An isoleucine on one of the target's helices lies at the heart of this site, covered by hydrophobic side chains of a nanobody. The target is a ribosomal protein/NADH dehydrogenase domain-containing protein from Glomeromycetes, possibly just one domain of it. Every structure and every change in binding described here is predicted by computation, not measured.

Target: MSKNIVKKIPISNLSRKIIDLRTGLGAVKLKPVVKKISLVYSVKNDNAGARYFKKENLPRIIYNNPGLPIEVSVLKEKGVKPTLTIEFDNSKDEIIDLTKKMSEDICIEFIQITDAKPAILI

Starting nanobody: QVQLVESGGGLVQAGGSLRLSCAASGSISSLKWMGWYRQAPGKQRDFLAVIFNNGSIYYADSVKGRFTISRDNAKNTAYLQMNSLKVEDTAVYYCAAGNRVSRSSPYWGQGTQVTVSS

This is the structural model for those sequences.
């Protein structure tokens, strides 16, 4: 195999997206005891953190945990408390109140609660 | 509670490096993660990096490859190594930490100024 690697070979947009999905905040492997994730928020509330979590972090979780049920409910009613629910095999759900949280903080709390591991291990 | 004290900020030329430290004290055995944020004048606070007690490390896309977070468990201190600094990295840098028992806001340090000149 030649070692004359072309330094300027462009990384395709798809390859760059895959790298981002495997290495960004939310790129984790969940333990088998995690059975379902449910995200609920309303577009009528101050839920920027929940919305950005759906947009920025959740795709990484989905990509790295194929087959995990993930439910997203984006409502239009006022007064809906934004929540992220994590269902475990042991029957006790964990519910994260997303009110006034930034998306990164939501994701950090999610990783802490699930004791998730990086998708790419060292 | 937990107290966080940042140090290592200062003035540096573009292209240079700085290492920030965040020493944690108090009820630190319950901490599950430590992290770094920054806030430039007139901007929202930005996430930079986080290290969890299980060794997992995550970075914001904007600093990946240039910044490295690490932790010295014996000293209860998190570090942020910042290389290839740019003028747009000028900000107040904040240490944050959290634990599983507290589902409320993280603990925050007072911040340390980093100024990058061209």
């Amino acid at each position: 195999m030649s070692k004359n690697i072309v330094k300027k070979i462009p990384i395709s947009n798809l390859s760059r997206k895959i790298i981002d999905l495997r290495t960004g905040l939310g790129a984790v492997k969940l333990k088998p005891v995690v059975k379902k994730i449910s995200l609920v928020y309303s577009v009528k509330n101050d839920n920027a953190g929940a919305r950005y979590f759906k947009k920025e972090n959740l795709p990484r979780i989905i990509y790295n945990n194929p087959g995990l049920p993930i439910e997203v409910s984006v409502l239009k009613e006022k007064g809906v408390k934004p929540t992220l629910t994590i269902e475990f095999d042991n029957s006790k759900d964990e519910i994260i109140d997303l009110t006034k949280k930034m998306s990164e903080d939501i994701c950090i709390e999610f990783i802490q609660i699930t004791d998730a591991k990086p998708a790419i291990l060292i | 509670q937990v107290q966080l004290v940042e140090s290592g900020g200062g003035l540096v030329q573009a292209g240079g490096s700085l290492r920030l430290s965040c020493a944690a004290s108090g009820s630190i055995s319950s901490l599950k993660w430590m992290g770094w944020y920054r806030q430039a004048p007139g901007k929202q606070r930005d996430f930079l990096a986080v290290i969890f007690n299980n060794g997992s490390i995550y970075y914001a896309d904007s600093v990946k490859g240039r910044f490295t977070i690490s932790r010295d468990n014996a000293k209860n201190t998190a570090y942020l190594q910042m290389n290839s600094l740019k003028v747009e990295d000028t900000a107040v840098y904040y240490c944050a930490a959290g634990n599983r028992v507290s589902r409320s806001s993280p603990y925050w340090g007072q911040g340390t100024q980093v100024t990058v000149s061209s």

Numbering runs sequentially along each chain, without an antibody scheme. The central isoleucine is the target's Ile108, with Ile111 and Gln112 on the same helix and Leu25 in a nearby loop. Substitutions are always in the nanobody, and the residues they touch belong to the target. Each trial modifies the incumbent, the best design so far.

The first trial pairs p.Phe52Tyr with p.Arg103Tyr. Phe52, in CDR2, rests on Ile108, Ile111 and Gln112, while Arg103, in CDR3, forms salt bridges with Glu94 and Glu109 and touches Ile113. Relative to the incumbent, the pair makes the nanobody a poorer predicted binder. No reliable pose emerges, so new contacts are unknown. Either the lost charge or the hydroxyl added near the isoleucines could be responsible.

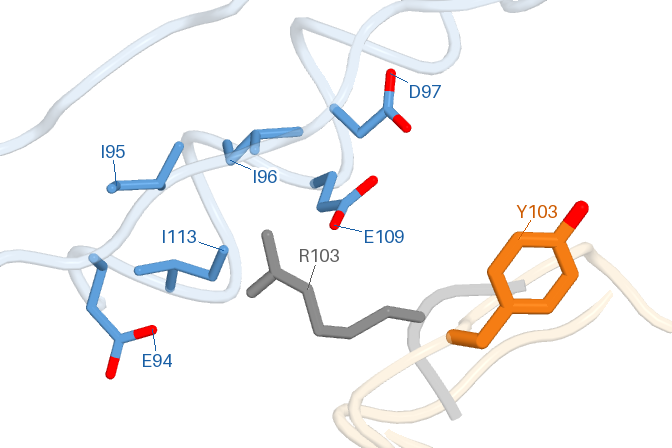
p.Arg103Tyr overlaid on the earlier pose near Glu94, Glu109 and Ile113, with the old side chain gray, the new one orange and target residues blue. These views use one predicted model apiece and draw its polar contacts as dashes; some don't hold up in repeat predictions, and the text doesn't count them.

The second trial combines p.Phe52Tyr, on the helix, with p.Tyr58Phe. Tyr58, also in CDR2, lies against Leu25, Val28 and Ile111. With both in place, predicted binding is weaker than the incumbent's, and the pose is uncertain. The pair effectively moves a hydroxyl between rings, and this trial alone cannot separate its removal from its addition.

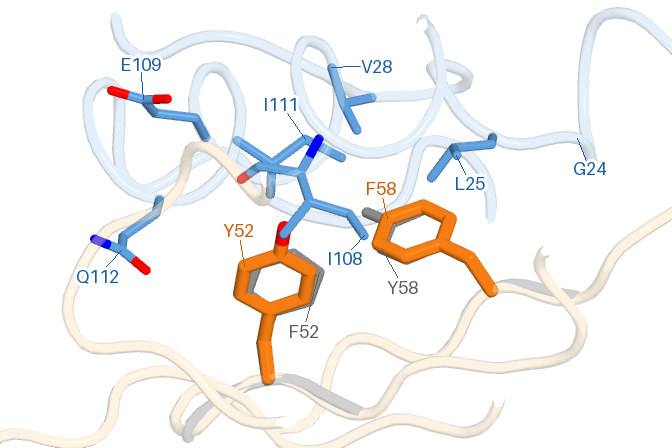
p.Tyr58Phe and p.Phe52Tyr overlaid on the earlier pose, with Leu25, Val28, Ile108 and Ile111.

Next come p.Val50Pro and p.Tyr58Trp, replacing a CDR2 valine that touches Ile108 and the tyrosine beside Leu25. Here the substitutions lower predicted binding, and the nanobody finds no convincing placement. Proline may disturb its strand by removing a backbone hydrogen bond donor, or tryptophan may be too bulky.

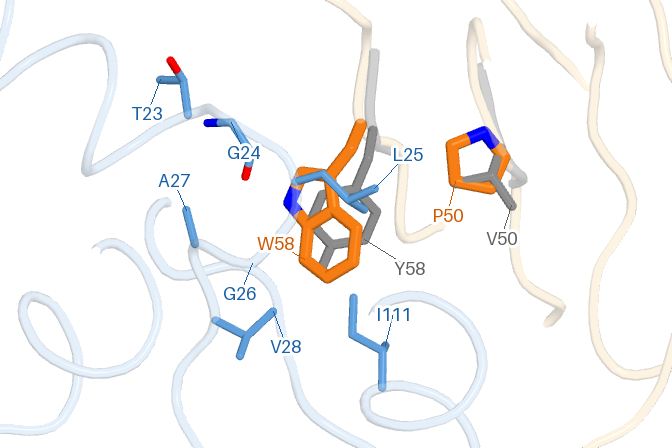
p.Tyr58Trp and p.Val50Pro overlaid on the earlier pose, near Leu25, Val28 and Ile111.

The fourth trial makes p.Tyr58Arg and p.Arg103His, altering the ring on Leu25 and the partner of Glu94 and Glu109. Compared with the incumbent, this gives a poorer binder in the model, with no dependable pose. Arginine brings charge to a hydrophobic patch, while histidine, shorter and mostly neutral, is unlikely to preserve the salt bridges. Either could hurt.

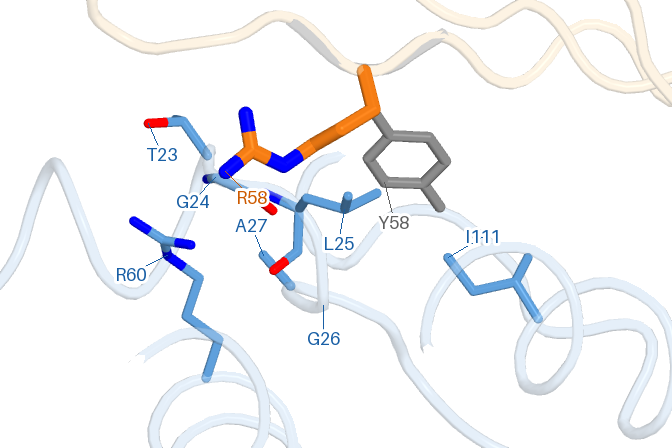
p.Tyr58Arg overlaid on the earlier pose, with Leu25, Arg60 and Ile111.

The fifth trial tests p.Phe52Ile, over Ile108 and Ile111, with p.Ser56Tyr, whose CDR2 serine touches Pro118. With these in place, computed binding is weaker than for the incumbent. The interface is unresolved. A branched side chain may cover the helix less well than a flat ring, or tyrosine may crowd Pro118.

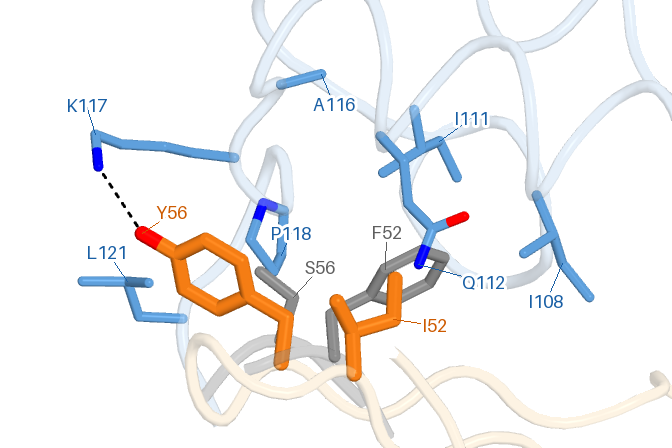
p.Ser56Tyr and p.Phe52Ile, with Ile108, Ile111 and Pro118.

The sixth trial joins p.Trp33Tyr to p.Phe52Tyr. Trp33, in CDR1, shares Ile108 with Phe52 and hydrogen-bonds to Gln112. Here the pair reduces predicted binding and leaves the pose in doubt. Tyrosine has less surface than tryptophan and places its donor differently, but Tyr52 has accompanied losses before, so position 33 cannot be judged separately.

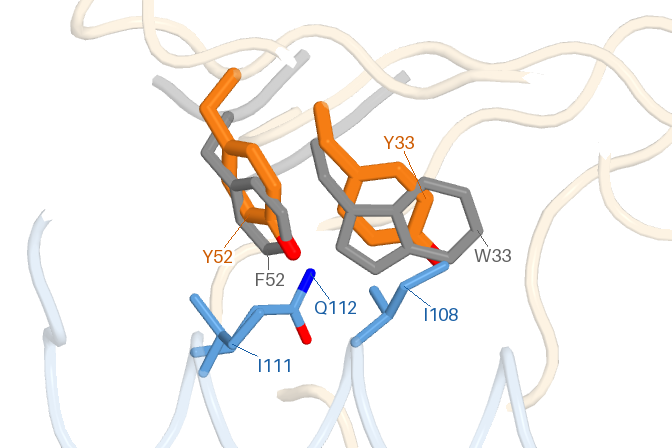
p.Phe52Tyr and p.Trp33Tyr beside Ile108, Ile111 and Gln112.

The seventh trial makes only p.Phe52Leu, replacing the ring on Ile108, Ile111 and Gln112. Relative to the incumbent, it yields a poorer predicted binder, whose contacts cannot be assigned reliably. Since leucine is also hydrophobic, the position probably needs the size or flatness of phenylalanine as well as its nonpolar character.

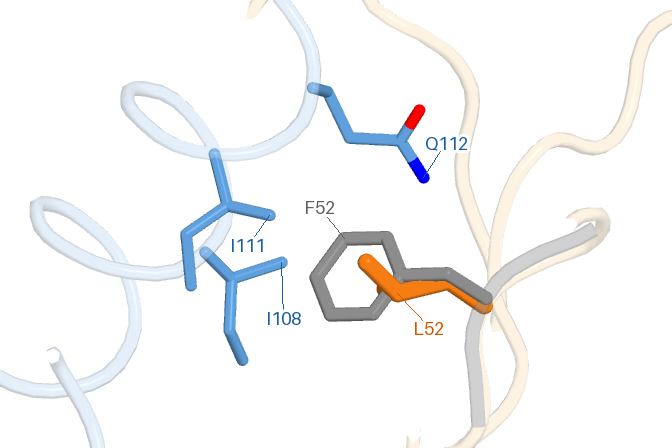
p.Phe52Leu beside Ile108, Ile111 and Gln112.

In the eighth trial, p.Lys32Met accompanies p.Phe52Asp. Lys32, in CDR1, leans on Gln112, which Phe52 touches along with the isoleucines. With both substitutions, modelled binding is weaker than the incumbent's, and no trustworthy complex forms. Burying a carboxylate against isoleucines is generally costly, making aspartate the likelier cause, although methionine is not tested alone.

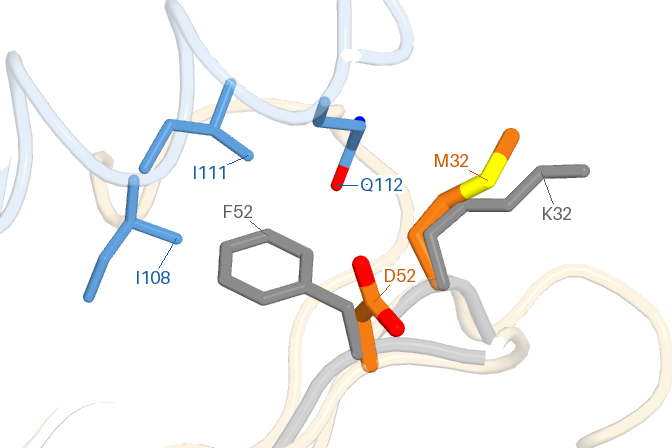
p.Phe52Asp and p.Lys32Met overlaid on the earlier pose, with Ile108, Ile111 and Gln112.

The ninth trial brings p.Tyr58Val and p.Asn99Tyr. Tyr58 spans Leu25, Val28 and Ile111, while Asn99, in CDR3, hydrogen-bonds to Gln112 through its own backbone. Here predicted binding falls, with the placement uncertain. Valine may be too short to reach across the patch. A backbone bond can survive a side-chain change, but tyrosine could reshape the loop that presents it.

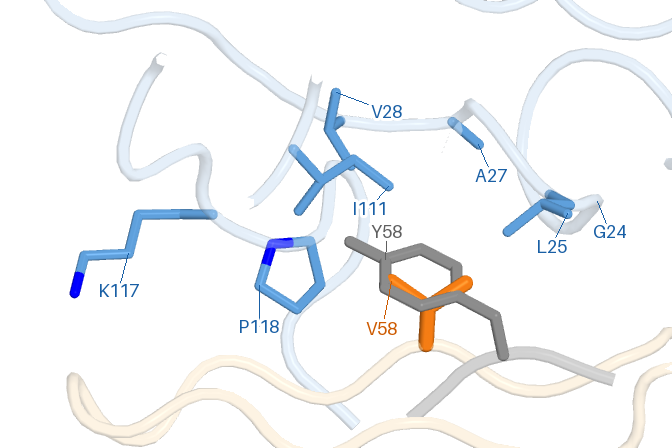
p.Tyr58Val near Leu25, Val28 and Ile111.

The tenth trial couples p.Asn54Tyr with p.Tyr58Ile. Asn54, in CDR2, hydrogen-bonds to the backbone of Ala116, and Tyr58 covers the patch around Leu25. Against the incumbent, the variant is a poorer predicted binder and has no settled pose. Losing the amide's bond or losing the ring could each explain this.

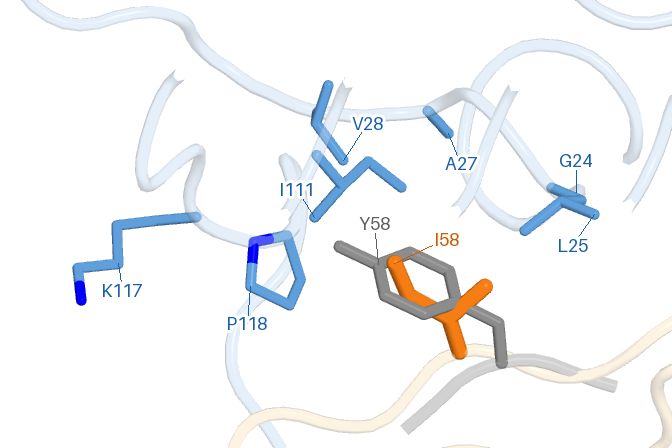
p.Tyr58Ile near Leu25, Val28 and Ile111.

The eleventh trial makes p.Tyr58Phe alone, removing the hydroxyl from the ring that meets Leu25, Val28 and Ile111. With it in place, predicted binding is much stronger than for the incumbent, and the substitution is carried forward. Phe58 keeps those contacts and adds Gly24. The patch seems to prefer a plain ring, perhaps because a hydroxyl there sheds water without gaining a partner. This also points to Tyr52 as the liability in the second trial: a paired test can hide a useful substitution.

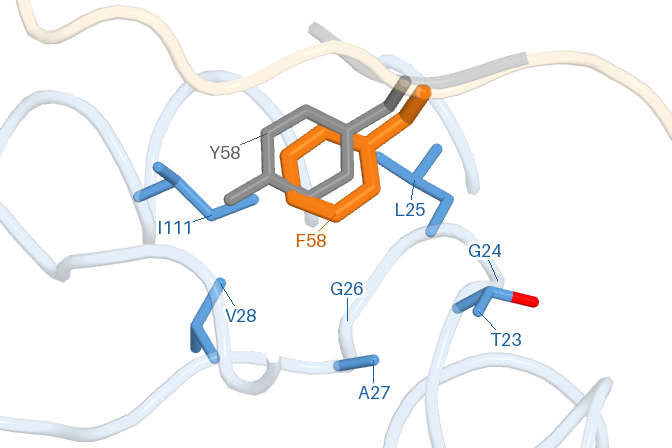
p.Tyr58Phe with Gly24, Leu25, Val28 and Ile111.

The twelfth trial adds p.Ser56Gly and p.Gly98Gln. Ser56 touches Pro118, and Gly98, in CDR3, only grazes Gln112. Here the pair raises predicted binding by a large margin, and both join the incumbent. Gln98 now lies against Gln112, while Gly56 scarcely reaches Pro118. Elsewhere, Phe52 loses Gln112 and Phe58 loses Val28 and Ile111. Glutamine's added surface or glycine's backbone freedom may let the nanobody settle better, but neither is isolated, and the contacts do not fully explain the gain.

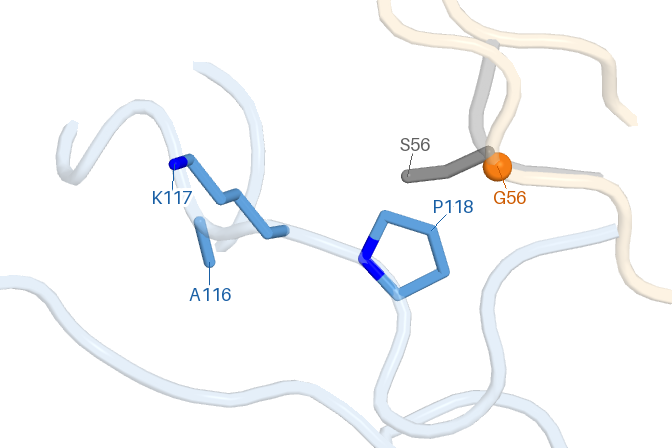
p.Ser56Gly near Ala116, Lys117 and Pro118.

The thirteenth trial tests p.Gly56Ser with p.Phe58Leu. Gly56 skims Pro118, and Phe58 now rests on Gly24, Leu25 and Ala27. Relative to the incumbent, the pair makes a far poorer predicted binder, without a credible pose. Serine was compatible with a defined interface earlier, so suspicion falls on the lost ring, although undoing the glycine may contribute.

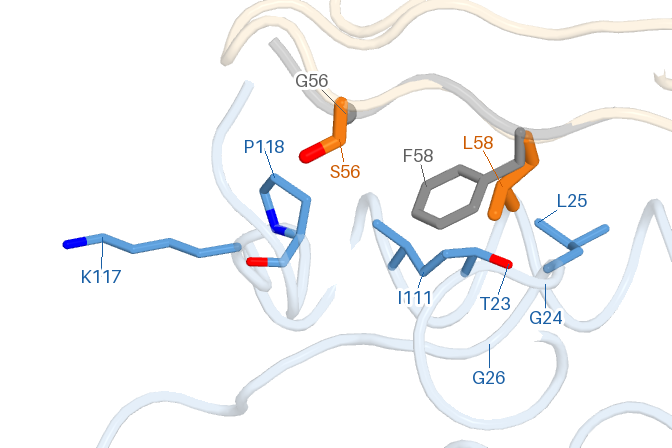
p.Phe58Leu and p.Gly56Ser overlaid on the earlier pose, with Gly24, Leu25 and Pro118.

The fourteenth trial makes p.Phe52His, where the phenyl ring covers Ile108 and Ile111. With histidine in place, computed binding is much weaker than the incumbent's, and the model cannot place the nanobody with confidence. A smaller, polar ring apparently does not suffice. Together with the leucine result, this suggests that the position needs both aromatic shape and a nonpolar surface.

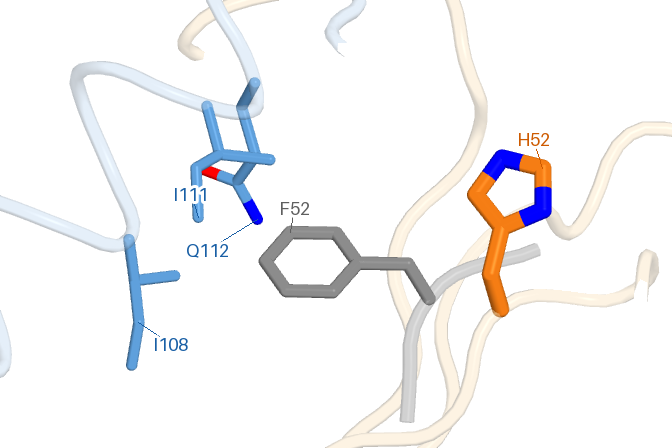
p.Phe52His beside Ile108, Ile111 and Gln112.

The fifteenth trial combines p.Phe58Leu with p.Arg103Tyr. Phe58 lies on Gly24, Leu25 and Ala27, and in this incumbent Arg103 hydrogen-bonds to the backbone of Ile95. Here predicted binding drops sharply, and the interface is undefined. Leucine may again be a poor stand-in for the ring, but the simultaneous loss of arginine prevents a clean attribution.

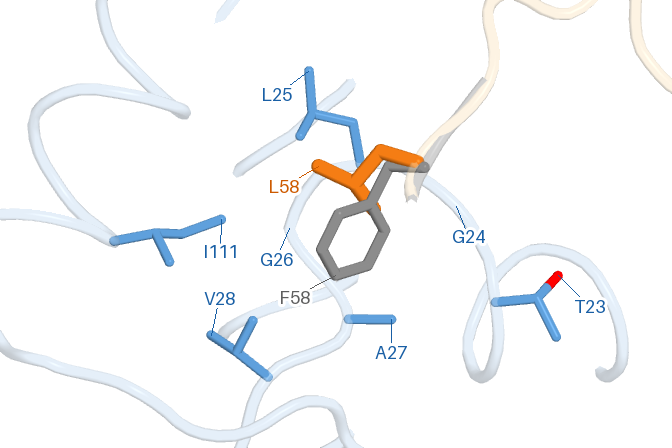
p.Phe58Leu overlaid on the earlier pose, near Gly24, Leu25 and Ala27.

The sixteenth trial introduces p.Asn53Asp in CDR2 and p.Ser104Arg in CDR3, where neither original residue touches the target consistently. Relative to the incumbent, the pair makes a better predicted binder, and both are kept. Neither new residue makes a lasting contact either. However, the nanobody's framework Tyr37 now presses against Asp105, and its Ser102 gains a backbone hydrogen bond to Gln112. The effect may be indirect, through loop shape or electrostatics, and cannot be assigned to one substitution.

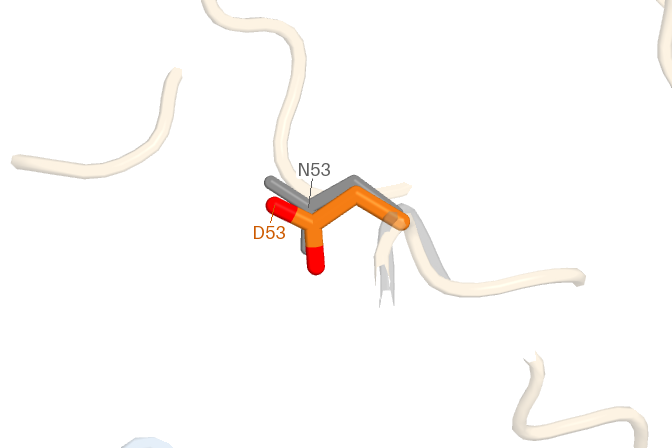
p.Asn53Asp, with no target residue near enough to be drawn.

This last incumbent is the best design overall, carrying p.Asn53Asp, p.Ser56Gly, p.Tyr58Phe, p.Gly98Gln and p.Ser104Arg. It is predicted to bind far better than the starting nanobody, with a confidently modelled interface.

Final nanobody: QVQLVESGGGLVQAGGSLRLSCAASGSISSLKWMGWYRQAPGKQRDFLAVIFDNGGIFYADSVKGRFTISRDNAKNTAYLQMNSLKVEDTAVYYCAAQNRVSRRSPYWGQGTQVTVSS

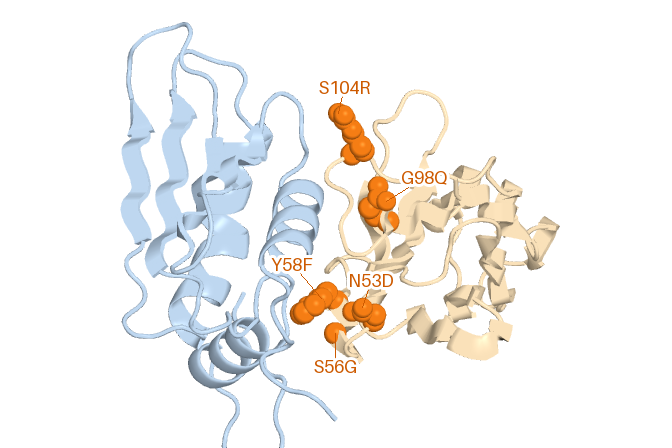
The final complex, with the target pale blue, the nanobody pale orange and side chains that differ from the start as orange spheres.

For this target, the predictions favor hydrophobic cover over Ile108, supplied by the nanobody's Trp33, Phe47, Val50 and Phe52. The clearest preferences are for phenylalanine at position 52, against Ile108 and Ile111, and at position 58, which ends up against Thr23, Gly24 and Leu25. They disfavor a hydroxyl on either ring and leucine or histidine at 52. Aliphatic, charged or larger residues at 58 also fare poorly, though only paired trials test them.

Around that core, the modelled interface relies on polar partners. The target's Gln112 hydrogen-bonds with the nanobody's Trp33 and the backbones of its Asn99 and Ser102. The nanobody's Tyr37 bonds to Asp105 and its Asn54 to the backbone of Ala116, while its Lys32 and Arg103 pair with Asp115 and Glu94, respectively. These are sensible to preserve, although none is tested alone. The nanobody's Asp61 sits near the target's like-charged Asp20, so more negative charge there is probably best avoided. Finally, the predictions favor Gly56 with Gln98 and Asp53 with Arg104, each supported only as a pair.